# Substitutions in a nanobody against a Cystobacterineae carrier domain-containing protein

The target is a carrier domain-containing protein from Cystobacterineae.

Target sequence: MITMGTQAEKAGAANEVVDKLRQVVLEVLKLDISPRELSGDTNLYELGLESLNVVVLLTSIEKAFDIVIDVEDLSADLFSRWDDLAAFVESKVNGR

Starting nanobody, numbered sequentially rather than by an antibody scheme: EVQLVESGGGLVQAGGSLRLSCVASGIGYTLDLMAWYRQPPGNERDWVATISTDNIRYADSVKGRFTVSRDNAKNTLYLQMNSLEPEDTATYYCWDVLKNIWGQGTLVTVSS

Structure prediction before any mutation:
Amino acid sequence: MITMGTQAEKAGAANEVVDKLRQVVLEVLKLDISPRELSGDTNLYELGLESLNVVVLLTSIEKAFDIVIDVEDLSADLFSRWDDLAAFVESKVNGR
Amino acid sequence: EVQLVESGGGLVQAGGSLRLSCVASGIGYTLDLMAWYRQPPGNERDWVATISTDNIRYADSVKGRFTVSRDNAKNTLYLQMNSLEPEDTATYYCWDVLKNIWGQGTLVTVSS
Repeated sequence: MITMGTQAEKAGAANEVVDKLRQVVLEVLKLDISPRELSGDTNLYELGLESLNVVVLLTSIEKAFDIVIDVEDLSADLFSRWDDLAAFVESKVNGR
Repeated sequence: EVQLVESGGGLVQAGGSLRLSCVASGIGYTLDLMAWYRQPPGNERDWVATISTDNIRYADSVKGRFTVSRDNAKNTLYLQMNSLEPEDTATYYCWDVLKNIWGQGTLVTVSS
């Protein structure tokens, strides 16, 4: 599918996966903050991720990106640092 | 194939209003998770607002002035912009987040 839009070309196409992930995470957690706040060392547990909503988040990510998150991929650290989550999702999207 | 087409941009004086439209082409298309972004001249693209089936979020800089809505029967997303300021000058884009489809943009220029 060819995505149309000059923004992808000017902003760098590699960032579109991360931008999409930001919107998915903000929607699941119902956070009223700028997507830019999800960056670097941002810890999703400090933003309200917990046992009840983590399952929804994982399912939403799998559906949004058409990927599979294996039990071996799940660690306590995956959501404690935004860059780790973003890199994980990018790797799954590029490697499928 | 699905395309998003924005319209309604133009030149307006500070304090004025504009309504932007984003029409999705495609049979059976749904507007499940949609966003407005803007790119000021010479700057990076900035988030404006996001709308889902049961939630709407706005950037702090536009809260109280901008309103997002949609008409699913017309496959159209709207951005009502009131109390416009020169800092709102930008190209405005709609984005289907889940399908990763961007429109081509519509230019809004707010003069002082």

All structures and effects described here were computed, and none was measured by experiment.

## CDR1 and CDR2 near the target's Glu27 and adjoining loop

The first mutant changed Leu33 to Trp in CDR1, where the leucine rested against target Glu27. Given this substitution, the model expected much weaker binding than for the template, the best design so far and here the starting nanobody. No reliable pose emerged, perhaps because the indole was too bulky.

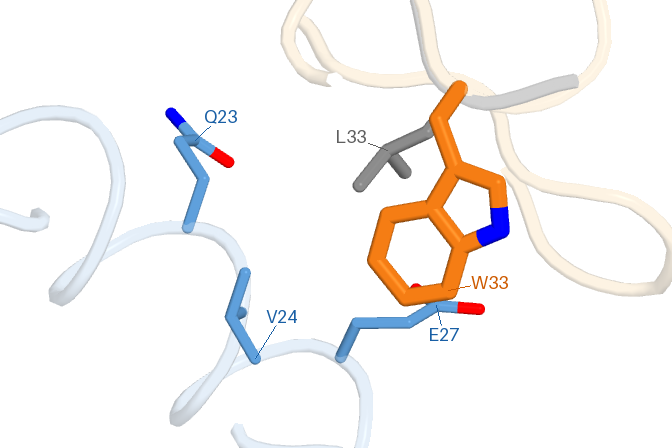
Leu33 to Trp, laid onto the template's pose, with the old side chain in gray, the new one in orange and target Gln23, Val24 and Glu27 in blue. Throughout, dashed lines are the polar contacts of just the one model drawn; the text counts only contacts that most of the models share.

Tyr58 to Leu altered a CDR2 residue that only grazed target Asp32. Against the template, this mutant likely won on binding, and it became the new template. The leucine also just brushed Asp32, while binder Asn55 gained contact with target Lys30. The benefit may have been indirect, through a small adjustment of CDR2.

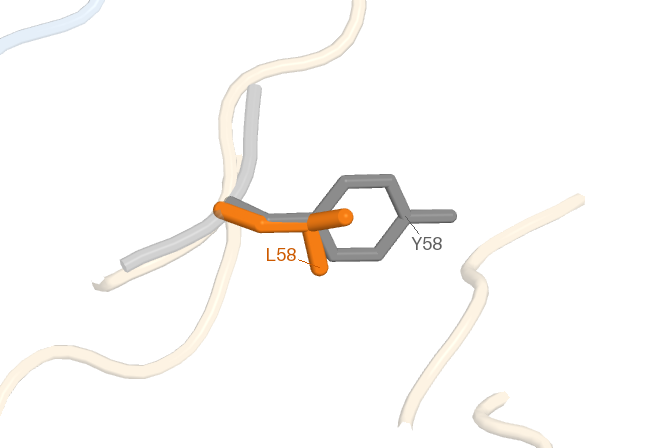
Tyr58 to Leu, with no target residue close enough to be drawn.

Asn55 to Val replaced the CDR2 residue that now leaned on target Lys30. Carrying valine, the binder was predicted to be impaired in binding. The contact with Lys30 nearly vanished, suggesting that a branched, nonpolar side chain suited the lysine less well than an amide.

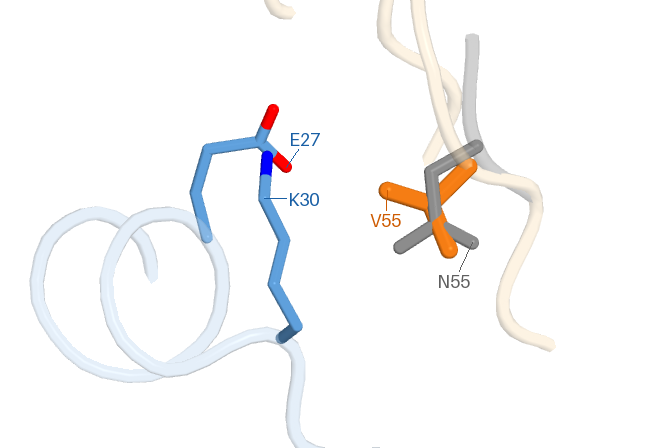
Asn55 to Val beside target Glu27 and Lys30, with the old binder laid onto the new pose.

## CDR3 at the target's Glu16 and Lys20

Asn100 to Gln lengthened a CDR3 side chain that hydrogen-bonded to target Glu16. With glutamine, the modelled binder gripped the target better, so subsequent mutants carried both Leu58 and Gln100. The glutamine lay against target Glu16 and Lys20, and its hydrogen bond went to Lys20 instead. The extra methylene probably let it span these residues, one helical turn apart.

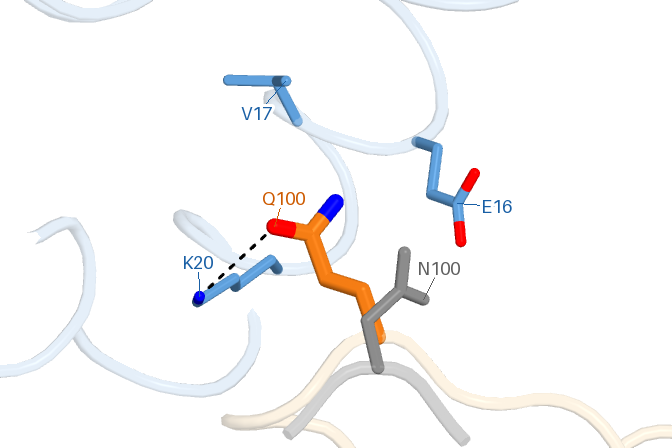
Asn100 to Gln with target Glu16, Val17 and Lys20.

Trp95 to His changed a CDR3 residue that covered target Glu16, Asp19 and Lys20. This mutant was predicted to perform worse than the template. Histidine made no lasting contact, and although contacts formed elsewhere, the binder lost hydrogen bonds from Gln100 and Trp102 and the salt bridge from Asp54 to target Lys30. The smaller ring apparently could not cover the same stretch of helix.

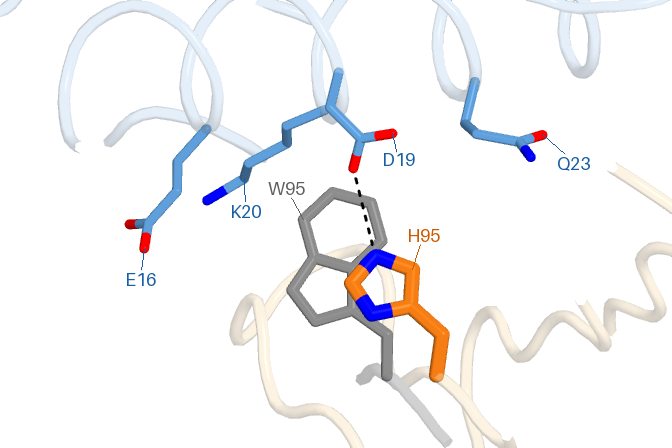
Trp95 to His with target Glu16, Asp19, Lys20 and Gln23.

## The three CDRs around the target's Gln23 and Glu27

Leu33 to Asn put an amide in place of the CDR1 leucine lying against target Glu27. The model expected diminished binding. The nanobody adopted a different pose, with Asn33 against target Thr59, so leucine's shape and nonpolar surface may have helped hold the original arrangement.

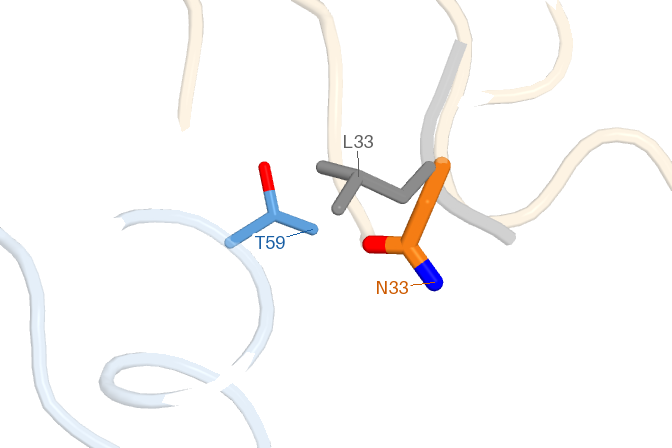
Leu33 to Asn beside target Thr59, with the old binder laid onto the new pose.

Val97 to Ala trimmed a CDR3 side chain that sat against target Lys20 and Gln23. This mutant likely lost to the template by a wide margin. Alanine reached only Gln23, and binder Gln100 traded its hydrogen bond to Lys20 for one to the target's Glu16 backbone. The missing methyl groups probably left the lysine's hydrocarbon stem unsupported.

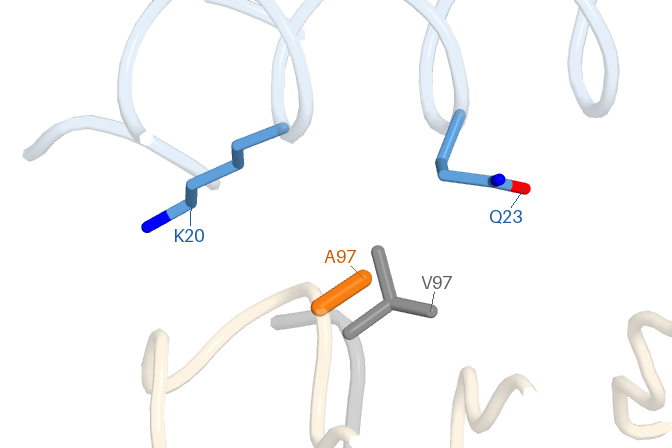
Val97 to Ala with target Lys20 and Gln23.

Arg57 to Tyr replaced a CDR2 residue that hydrogen-bonded to target Gln23 and lay along Leu26. Carrying tyrosine, the binder was severely impaired in predicted binding. The new residue hydrogen-bonded to target Glu27 and touched Leu31 and Asp32, while binder Asp54 lost its salt bridge to Lys30. These new contacts seemed a poor exchange for arginine's flexible reach to Gln23 and Leu26.

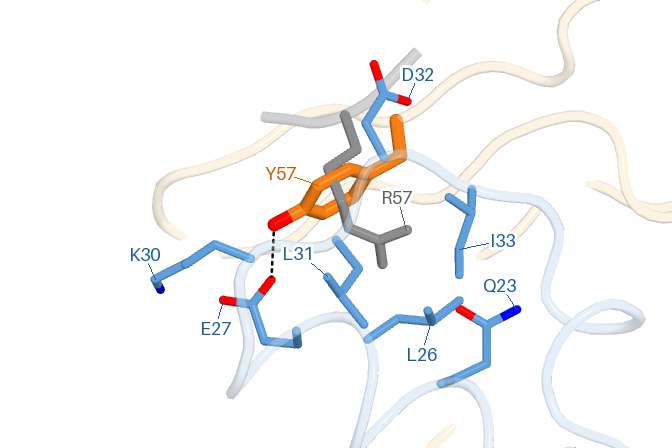
Arg57 to Tyr with target Gln23, Leu26, Glu27 and the loop from Lys30 to Ile33.

Val97 to Thr swapped a methyl for a hydroxyl in the CDR3 side chain touching target Lys20 and Gln23. With threonine, the binder was expected to grip far worse, and it found no dependable pose. Because the two residues are similar in shape, polarity was the probable cause: a hydroxyl is costly to bury without a partner.

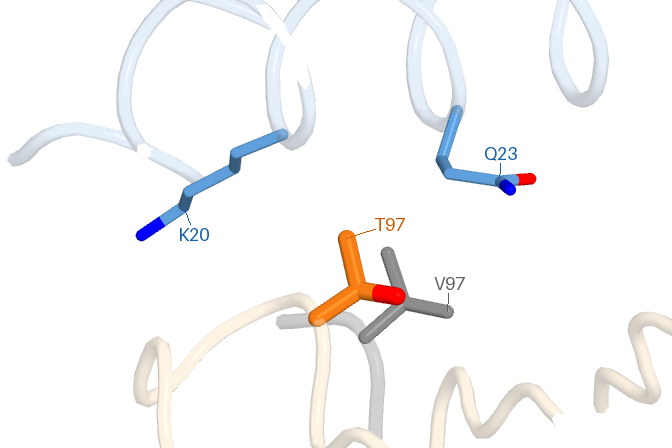
Val97 to Thr with target Lys20 and Gln23.

Thr50 to His altered a CDR2 residue that both touched and hydrogen-bonded to target Gln23. In the prediction, this mutant performed far worse than the template. Its placement on the target was uncertain. A ring may have crowded Gln23, which also hydrogen-bonded to the template's Tyr37 and Arg57.

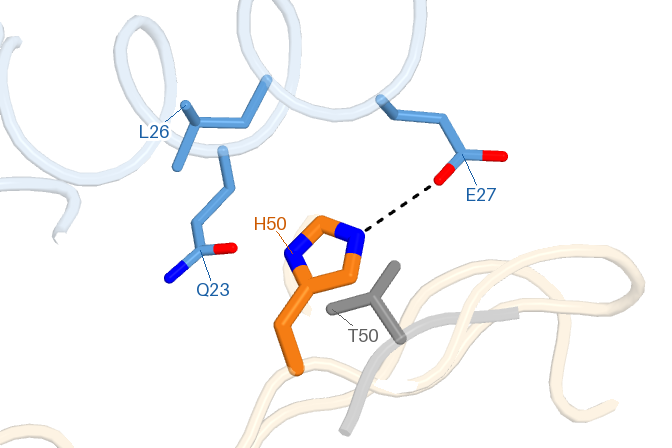
Thr50 to His with target Gln23, Leu26 and Glu27.

Leu33 to Lys introduced a positive charge where the CDR1 leucine met target Glu27. The model expected sharply diminished binding and could not place the nanobody convincingly. Opposite charge was not enough; taken with tryptophan and asparagine, the result suggested a need for a medium-sized nonpolar side chain.

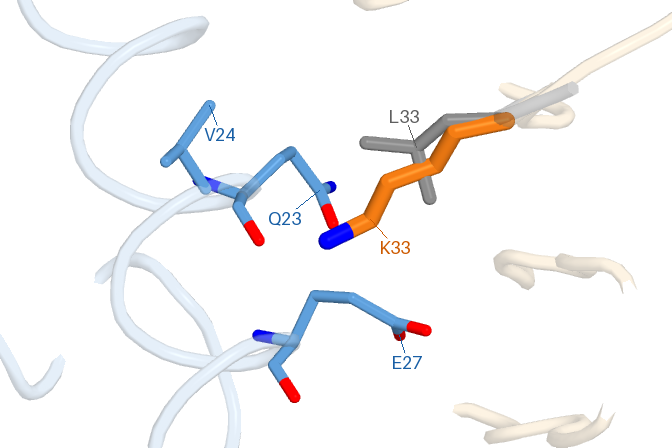
Leu33 to Lys, laid onto the template's pose, with target Gln23, Val24 and Glu27.

## CDR3 and CDR2 along the target helix

Val97 to Ile added one carbon to the CDR3 side chain resting on target Lys20 and Gln23. This mutant likely tied with the template, which was retained. Isoleucine kept both contacts, presumably because it is also branched and nonpolar. Binder Arg57 gained a salt bridge to target Glu27, and Gln100 moved its hydrogen bond from Lys20 to the Glu16 backbone, with no clear net effect.

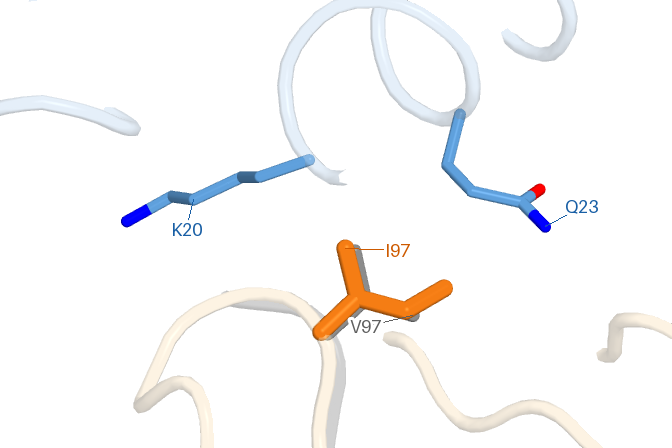
Val97 to Ile with target Lys20 and Gln23.

Leu98 to His changed a CDR3 residue whose side chain touched target Ala64 and whose backbone hydrogen-bonded to Lys20. Carrying histidine, the binder was predicted to bind less well. The backbone bond survived, but the Ala64 contact disappeared, as did hydrogen bonds from binder Gln100 to Lys20 and from the Arg45 backbone to target Arg36. A polar ring was probably a poorer partner for alanine's methyl group.

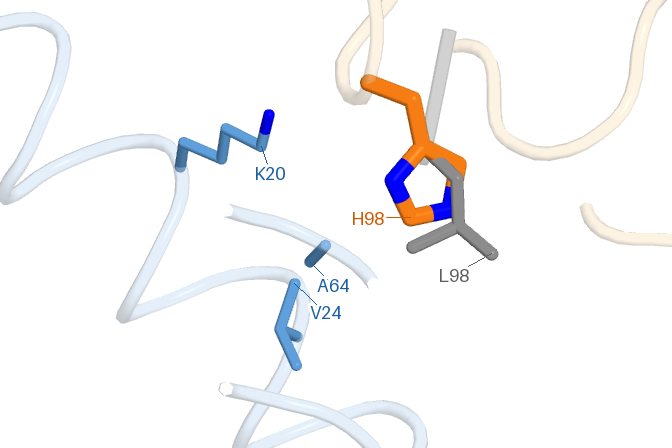
Leu98 to His with target Lys20, Val24 and Ala64.

Ser52 to His enlarged a CDR2 residue that hydrogen-bonded to target Glu27. With histidine, the modelled grip was much poorer. The ring touched and hydrogen-bonded to Glu27, but binder Leu33 lost its contact there and Asp54 lost its salt bridge to target Lys30. The added bulk seemed to preserve one bond at its neighbors' expense.

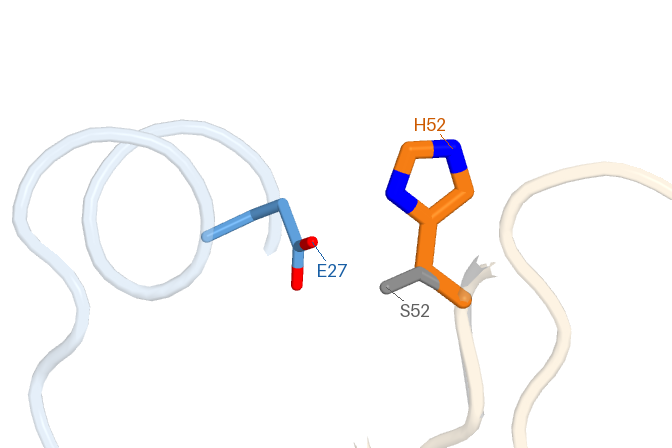
Ser52 to His beside target Glu27, with the old binder laid onto the new pose.

Trp95 to Tyr put a different aromatic in the CDR3 position spanning target Glu16, Asp19 and Lys20. This mutant was computed to perform far worse than the template. Tyrosine only skimmed Glu16, and despite gains near the target loop, binder Gln100 and Trp102 lost their hydrogen bonds to Lys20 and Glu16. As with histidine, a single ring seemed unable to replace the broad indole.

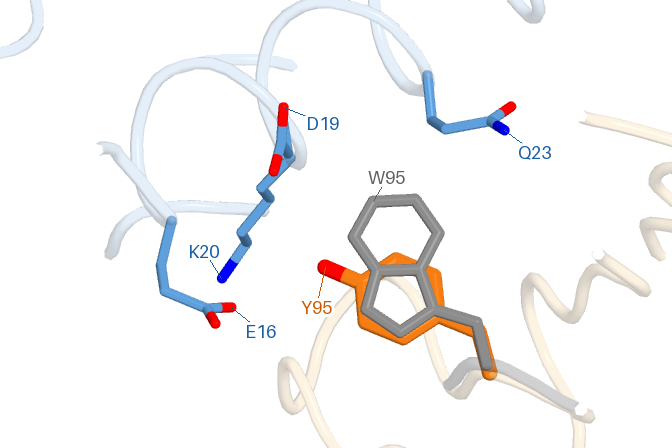
Trp95 to Tyr with target Glu16, Asp19, Lys20 and Gln23.

Arg57 to Leu removed the charged CDR2 side chain that reached target Gln23 and Leu26. The model expected greatly diminished binding. Leucine touched only target Asp32. Like tyrosine, it gave up both original partners, suggesting that arginine's length and hydrogen-bonding tip mattered together.

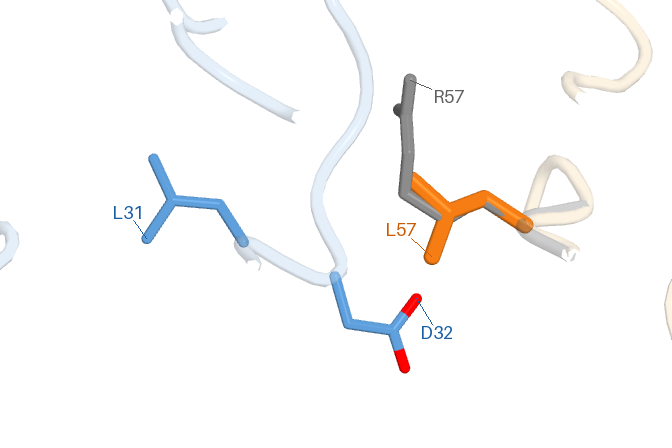
Arg57 to Leu with target Leu31 and Asp32, with the old binder laid onto the new pose.

Val97 to Phe placed an aromatic ring where the CDR3 valine met target Lys20 and Gln23. This mutant likely lost heavily to the template, and no trustworthy pose was obtained. The site had tolerated isoleucine, but a phenyl ring was probably too large.

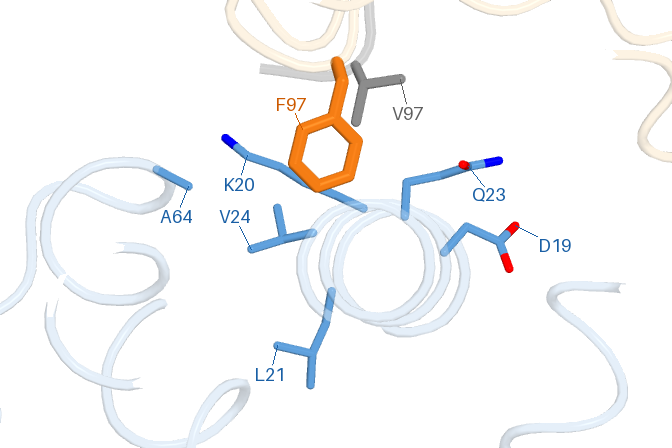
Val97 to Phe, laid onto the template's pose, with target Asp19, Lys20, Leu21, Gln23, Val24 and Ala64.

Ser52 to Pro removed the CDR2 hydroxyl at the position hydrogen-bonded to target Glu27. Carrying proline, the binder was badly impaired in predicted binding and had no well-defined pose. Proline cannot donate a hydrogen bond and may also have distorted the loop. Together with histidine, it pointed to a need for a small donor.

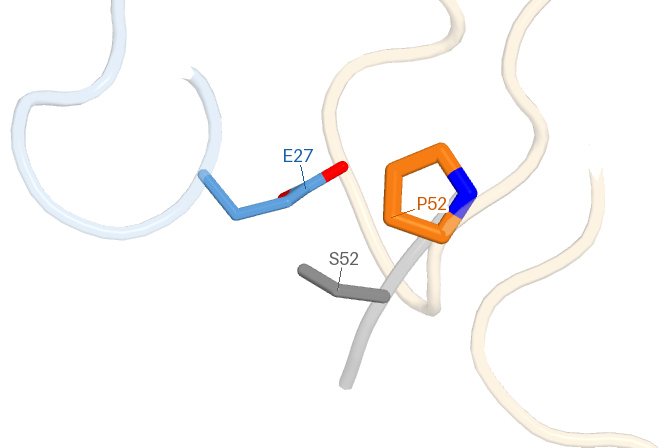
Ser52 to Pro with target Glu27.

## The whole interface

The best design carried Tyr58 to Leu and Asn100 to Gln. It was predicted to bind far better than the starting nanobody, with moderate confidence in the modelled interface.

Final sequence: EVQLVESGGGLVQAGGSLRLSCVASGIGYTLDLMAWYRQPPGNERDWVATISTDNIRLADSVKGRFTVSRDNAKNTLYLQMNSLEPEDTATYYCWDVLKQIWGQGTLVTVSS

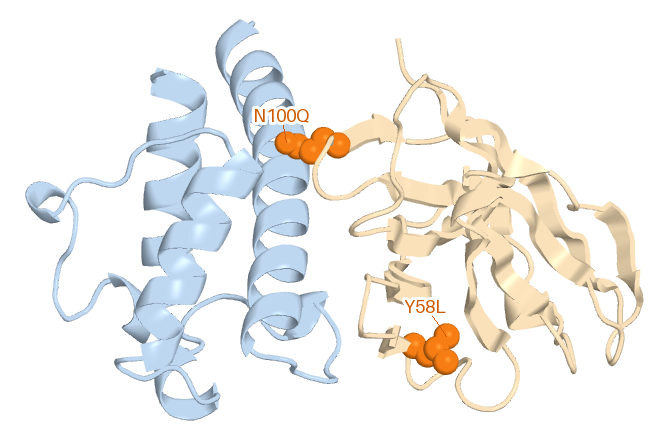
The final complex, with the target in pale blue, the binder in pale orange and the side chains that differ from the start as orange spheres.

The predictions favor a binder that follows the target helix from Glu16 to Glu27. In CDR3, they call for tryptophan at 95 over target Glu16, Asp19 and Lys20, valine or isoleucine at 97 against Lys20 and Gln23, leucine at 98 toward Ala64, and glutamine at 100 reaching Lys20. Target Gln23 appears best served by binder Thr50 and the long Arg57, and Glu27 by the nonpolar Leu33 and the small donor Ser52. At the binder's edge, asparagine is preferred to valine at 55 and leucine to tyrosine at 58.

Modelled salt bridges join binder Asp54 to target Lys30, Lys63 to target Asp32, and Glu44 and Asp46 to target Arg36, though these binder positions were never varied. The predictions argue against bulky rings at binder positions 33, 50, 52 and 97, polar side chains at 33, 97 and 98, alanine at 97, proline at 52, smaller rings at 95, and giving up the arginine at 57.